# Reshaping a nanobody's interface with an anti-sigma factor antagonist

The target, an anti-sigma factor antagonist from Cyanophyceae (possibly a single domain of it): MSVVVSTFQPMVIQPPETLDVSTAPVFQADLMAAIAASSADIWVDMAEVTSLDSAGLMALVTGLTRAQSLNREFYLCNVSSSARIVFELTQLDRIFAFKEESLPAKPLAA

The starting nanobody: QVQLQESGGGLVQAGGSLRLSCAASGNLSSLPVMGWYRQAPGKEREFVAAIISDRYTYYADSVKGRFTISRDNAKNTVYLQMNSLKPEDTAVYYCASLGRDYWGQGTQVTVSS

Predicted complex (target, then binder):
């Protein structure tokens, strides 16, 4: 009898405080590389994110779309109430899965 | 279930313009991210443009300044206005709902030199 425990550890990635046109290209590249480098589900820890624009939102959508094509779960966690409003106003709350808990299911990539 | 149908493709001379349409069978306002992808013969499908809600747009660098995405939720239609067309824009163009994995059948755009 064996338990496949190591495959249950999610990959956690943290965007910068401002996820906008100036930072989104680098974040998107890092996210896509991390998705390619692992078979783990993806958790995006939004705890530090206080500012989002359309480039930031598209980086997240791009990661979600890639994860779905690979049959992997993609979660946003620690989303502030102000950031949550942005997702609601753009209706992106309809496509993302949010983890509303104060802690991801697994303590962080650190 | 939403079905997407592209139209407006065709043959056009270099420097010309085309407007693609993508008609949704359901309520387009329930699809927050709509986009266009293209696939040239022998190449992988590549991102062209996306619109989030009815205001935020994002473009591939190769089409920025030449293409414009828009949506009209009252008509359940997404558009791609393509100006200053180049032979390199020749491809099958697909409409998609990003994050929902809905895709159209594609419409051929051919740009002659």
């Amino acid at each position: 009898m064996s338990v496949v425990v190591s495959t249950f550890q999610p990959m956690v990635i943290q965007p910068p405080e401002t996820l906008d046109v100036s930072t989104a290209p680098v974040f998107q590249a890092d996210l896509m590389a991390a998705i390619a480098a692992s078979s783990a589900d993806i958790w995006v820890d939004m705890a530090e994110v206080t500012s989002l624009d359309s480039a930031g939102l598209m980086a997240l959508v791009t990661g979600l779309t890639r994860a779905q094509s690979l049959n992997r779960e993609f979660y946003l966690c620690n989303v502030s109430s102000s950031a949550r409003i942005v997702f609601e106003l753009t209706q992106l709350d309809r496509i993302f899965a949010f983890k509303e808990e104060s802690l991801p299911a697994k303590p962080l990539a650190a | 279930q939403v079905q997407l149908q592209e139209s407006g493709g065709g043959l056009v001379q270099a420097g010309g313009s085309l407007r693609l349409s993508c008609a949704a069978s359901g309520n387009l306002s329930s699809l927050p991210v709509m986009g266009w992808y293209r696939q040239a013969p022998g190449k992988e499908r590549e991102f062209v443009a996306a619109i989030i809600s009815d205001r935020y747009t994002y473009y591939a660098d190769s089409v920025k300044g030449r293409f414009t995405i828009s949506r009209d939720n009252a008509k359940n239609t997404v558009y791609l206005q393509m100006n200053s067309l180049k032979p390199e824009d020749t491809a099958v163009y697909y409409c998609a709902s990003l994050g929902r994995d809905y895709w159209g059948q594609g419409t051929q755009v051919t740009v002659s030199s």

The site is mostly helical, with target M58, V61, L92 and I95 offering nonpolar surface alongside polar Q68, Q91 and R94. All three nanobody binding loops, CDR1 to CDR3, reach it. Numbering is sequential along each chain, not by an antibody scheme.

Every structure and change in binding here is computed, not measured. Each variant is built on and compared with the template, the best design so far, and swaps always name binder residues.

## CDR2 and the contacts near target R94

T57Y+R100L underperforms in silico, and the model cannot place it reliably. Binder T57 has no stable contact, while R100 hydrogen-bonds to the target R94 backbone and rests on target I95. Leucine cannot make that side-chain bond, a plausible cost, although the new tyrosine may share the blame.

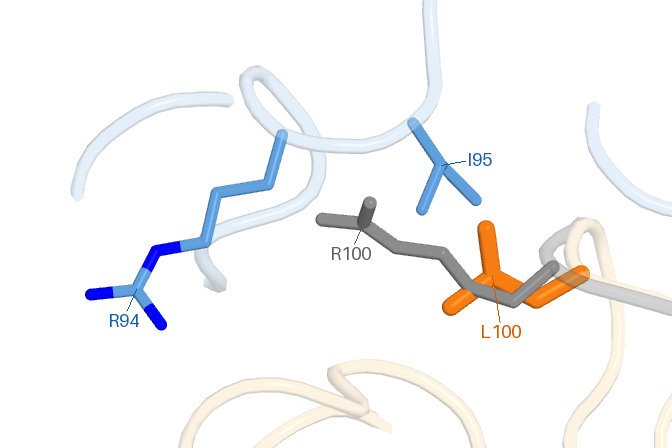
R100L beside target R94 and I95, with the old side chain gray, the new one orange and target residues blue. Throughout, dashed lines are the polar contacts of just the one model drawn; the description keeps to bonds found in a majority of the models.

I52E is a much poorer predicted binder, with no dependable pose. In the template, this CDR2 isoleucine sits against target M58, T90 and L92. Burying a charge among those largely nonpolar neighbors is probably expensive.

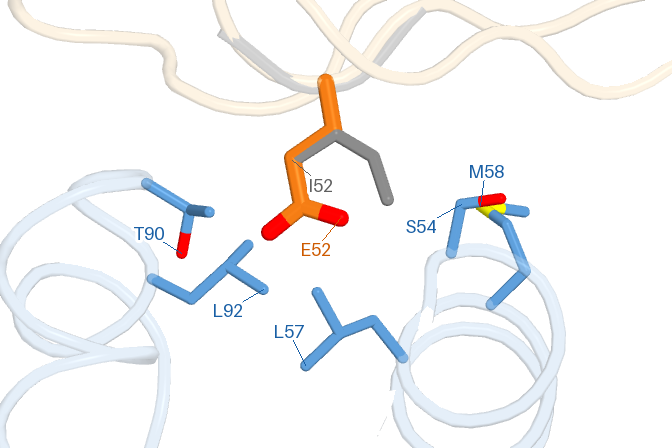
I52E, overlaid on the template's pose, near target M58, T90 and L92.

## CDR1 at the edge of the site

S29P outperforms in silico and becomes the template. The backbone hydrogen bond from binder S29 to target R94 disappears, and proline finds no lasting contact, but neighboring S30 gains a hydrogen bond to target Q91. Proline restricts the backbone, so it may help by shaping the loop.

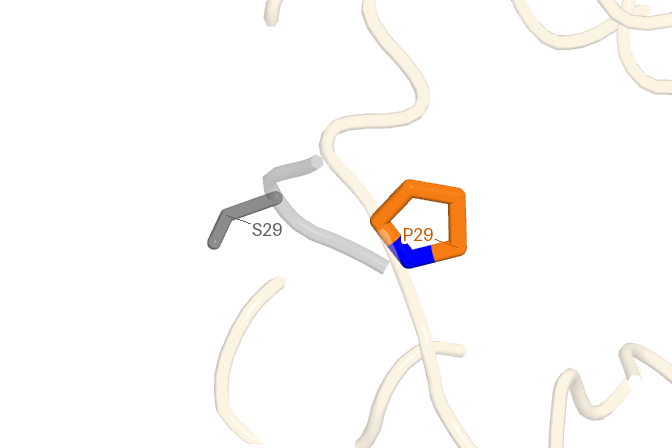
S29P, with the old binder overlaid on the new pose and no target residue near enough to draw.

## CDR3 and the helix carrying target Q68

G99Y underperforms badly in silico and leaves the pose uncertain. Binder G99 hydrogen-bonds to target Q68 through its backbone. Such a close approach may leave no room for a ring, or need a backbone shape that favors glycine.

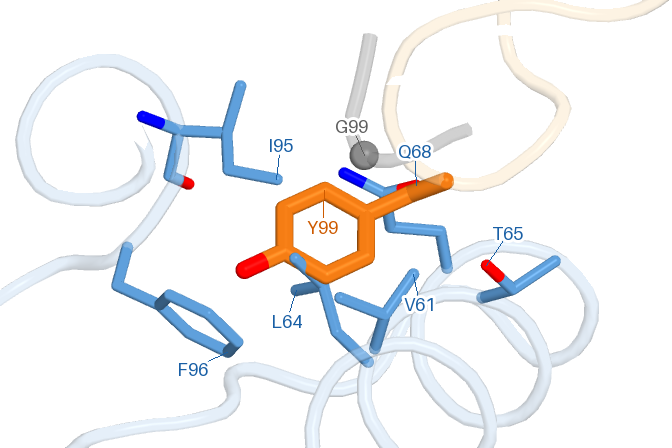
G99Y, overlaid on the template's pose, near target L64, T65, Q68 and I95.

R55G+D101N is a better predicted binder, and both swaps are kept. Position 55 in CDR2 has no stable contact before or after, whereas N101 settles against target Q68, which aspartate only grazed. Elsewhere, binder V33 gains target M58 and L92, and Y56 gains target A55; binder F47 loses target M58, and I52 loses target L92. A neutral amide may suit the glutamine, or glycine may relax CDR2, but the effects cannot be separated.

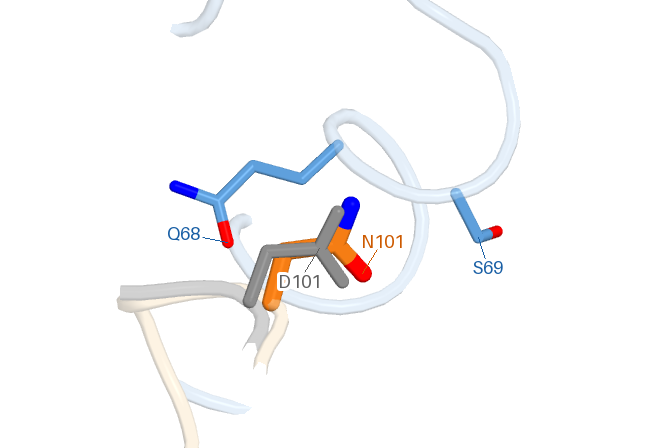
D101N beside target Q68 and S69.

With L98T+N101S, the design is a far poorer predicted binder and has no trustworthy pose. In the template, L98 lies against target V61 and N101 against target Q68. Both replacements are shorter and may fall short of these partners, and threonine is also more polar than leucine.

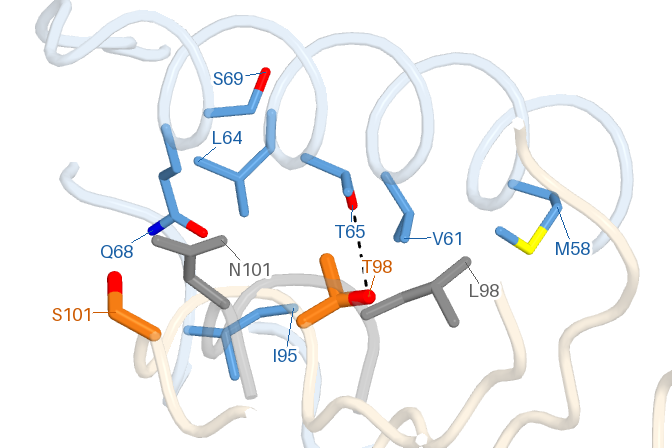
L98T+N101S near target V61, T65 and Q68.

## CDR1 and CDR2 around target T90 and Q91

P32A underperforms sharply in silico, and its placement becomes unreliable. This CDR1 proline nestles against target Q91, L92 and I95. Alanine offers less surface and less backbone restraint, and either loss could matter.

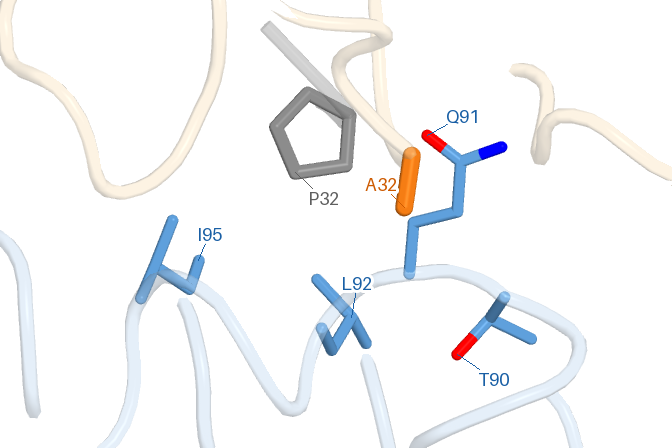
P32A beside target T90, Q91, L92 and I95.

S53R+Y56D makes a much poorer predicted binder, which the model cannot position with confidence. Binder S53 hydrogen-bonds to the target T90 backbone, and Y56 covers target S54, A55 and M58. Trading that ring for a small charged group is a likely cost, though the arginine may contribute.

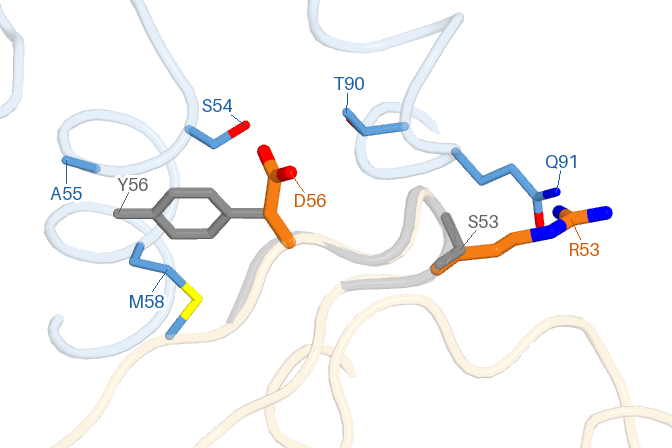
S53R+Y56D, overlaid on the template's pose, near target S54, A55, M58, T90 and Q91.

I52Q+S53N also falls far below the template in silico, without a settled pose. It replaces both the isoleucine against target M58 and T90 and the serine bonded to the target T90 backbone. Together with I52E, it suggests that position 52 dislikes polarity even without charge, but the asparagine's part is unknown.

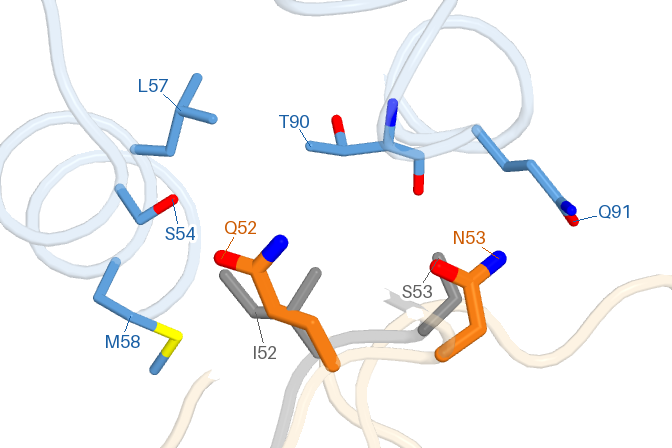
I52Q+S53N, overlaid on the template's pose, near target M58, T90 and Q91.

## The surface around target V61 and I95

P32H+L98H is a far poorer predicted binder, and its pose is unresolved. Binder P32 meets target Q91, L92 and I95, while L98 meets target V61. Histidine's flat, polar ring may fit poorly at either of these largely nonpolar spots.

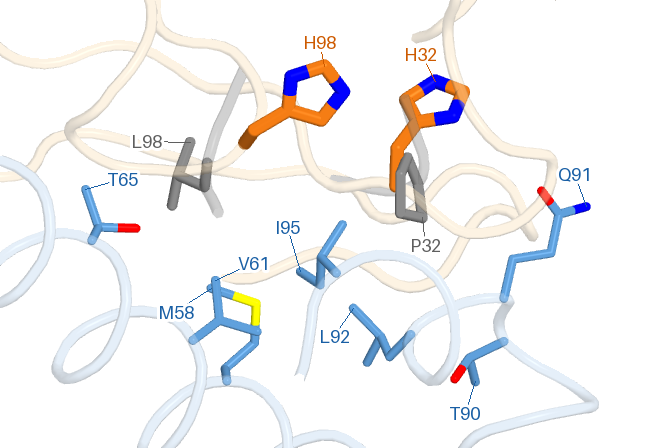
P32H+L98H, overlaid on the template's pose, near target V61, Q91, L92 and I95.

G99I underperforms by a wide margin in silico, again with no reliable placement. In this template, the glycine backbone hydrogen-bonds to target T65 as well as Q68. Since branched and aromatic side chains both fare badly, space or backbone geometry seems to be the constraint.

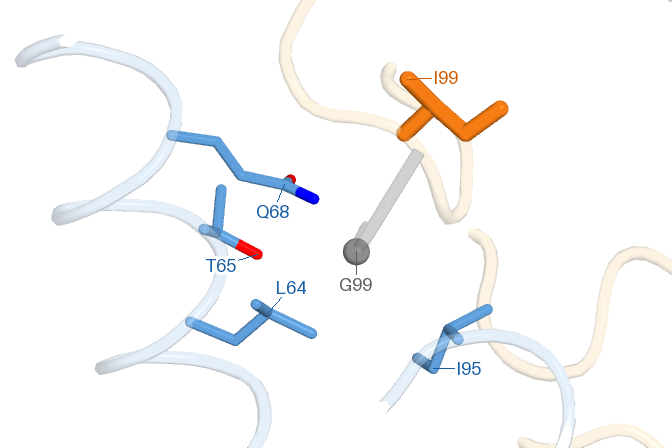
G99I, overlaid on the template's pose, near target L64, T65, Q68 and I95.

## From target Q91 across to M58

S53L is a better predicted binder and becomes the template. Leucine gives up serine's hydrogen bond to the target T90 backbone and leans on target Q91, while binder V33 loses touch with target M58. Packing against glutamine apparently outweighs the bond, so losing that bond alone is unlikely to explain the arginine and asparagine variants.

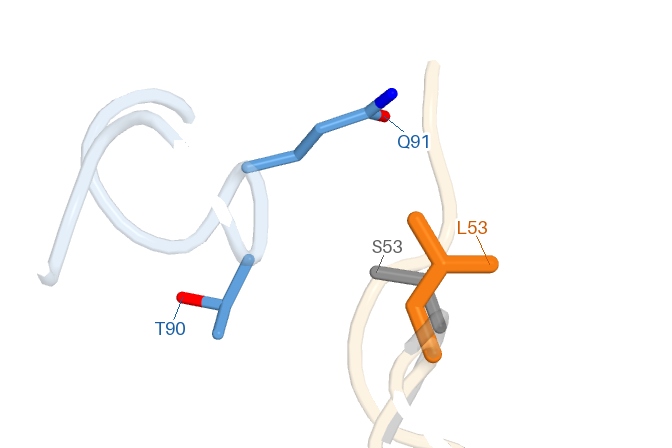
S53L beside target T90 and Q91.

Y58L+L98M outperforms in silico, and both swaps carry forward. In CDR2, L58 keeps tyrosine's contact with target M58 but drops its hydrogen bond to target Q28. In CDR3, M98 retains target V61 and also reaches T62, and binder V33 regains target M58. Methionine's flexible length may cover the helix better, though neither swap is tested alone.

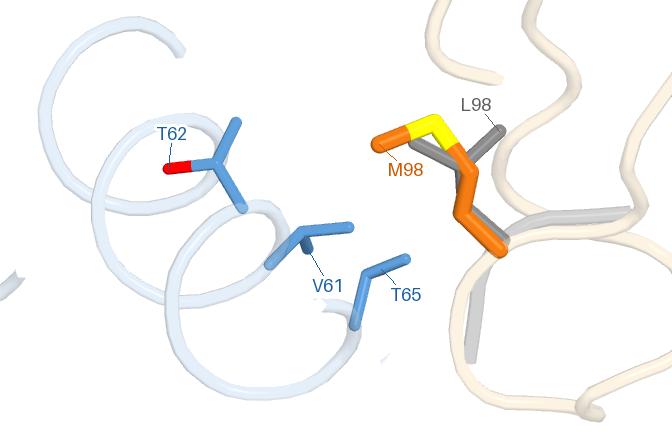
L98M beside target V61, T62 and T65.

I52V is a poorer predicted binder. Valine still touches target M58 and T90 but misses target S54, and binder A50 loses target M58. Nonpolar character seems insufficient here: isoleucine's extra carbon probably helps fill the space.

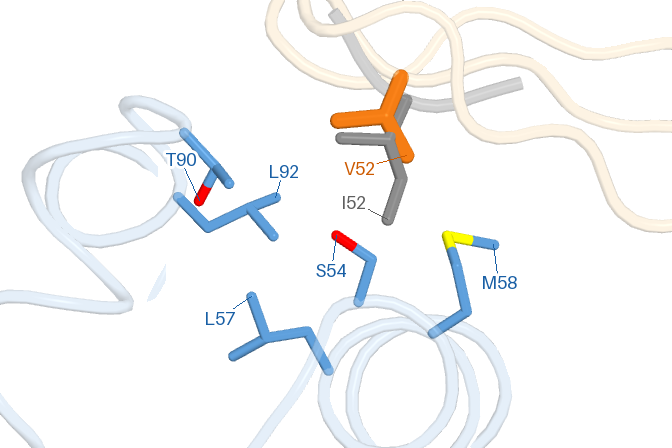
I52V near target S54, M58, T90 and L92.

L58V+M98H underperforms heavily in silico and yields no credible pose. The template's L58 rests on target M58, and its M98 spans target V61 and T62. Valine shortens the first side chain and histidine makes the second polar, so either contact could suffer.

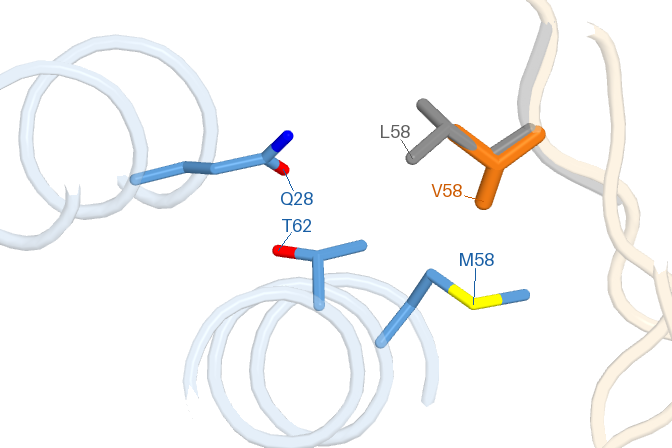
L58V, overlaid on the template's pose, near target Q28, M58 and T62.

D54I+Y56S is a much poorer predicted binder. Isoleucine keeps aspartate's contact with target T90 but cannot hydrogen-bond to target S54. Serine only brushes target S54, where tyrosine covered it along with A55 and M58. Binder V33, I52 and N101 also lose target L92, T90 and Q68 respectively, suggesting that the interface loosens well beyond the swaps.

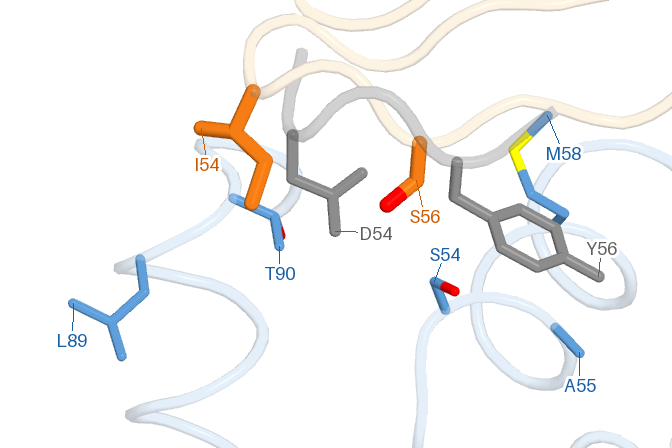
D54I+Y56S near target S54, A55, M58 and T90.

## The resulting design

The best design carries S29P+S53L+R55G+Y58L+L98M+D101N. It is a far better predicted binder than the starting nanobody, with a confidently modelled interface.

Its sequence: QVQLQESGGGLVQAGGSLRLSCAASGNLPSLPVMGWYRQAPGKEREFVAAIILDGYTLYADSVKGRFTISRDNAKNTVYLQMNSLKPEDTAVYYCASMGRNYWGQGTQVTVSS

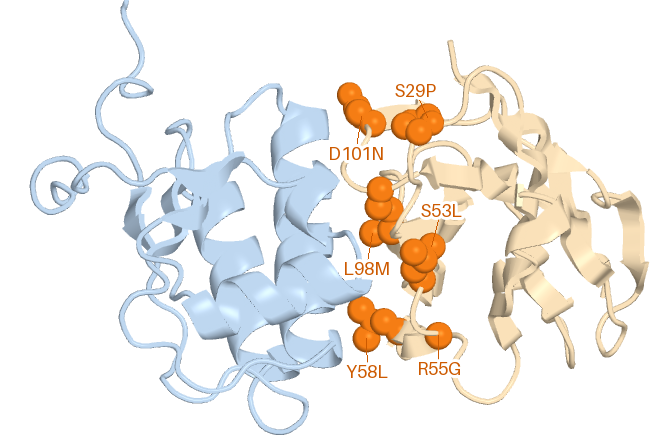
The final complex, with the target pale blue, the binder pale orange and side chains that differ from the start as orange spheres.

## What this target wants

The predictions favor close nonpolar packing around target M58, supplied by binder V33, A50, I52, Y56 and L58. Single swaps support isoleucine at 52, proline at 32 against target Q91, L92 and I95, and glycine at 99, whose backbone bonds to target Q68. They also favor leucine at 53 against target Q91 and proline at 29, which seems to act indirectly.

Paired swaps give more tentative support to a long nonpolar side chain at binder position 98 over target V61 and T62, an aromatic ring at 56, an aspartate at 54 bonding to target S54, and a neutral amide at 101 beside target Q68.

The predictions disfavor charge, polarity or shortening at binder position 52, bulk at 99, removing the proline at 32, and probably polar residues at 98 or small ones at 56. Hydrogen bonds are worth weighing individually, since the modelled design improves while giving up those made by binder S29, S53 and Y58.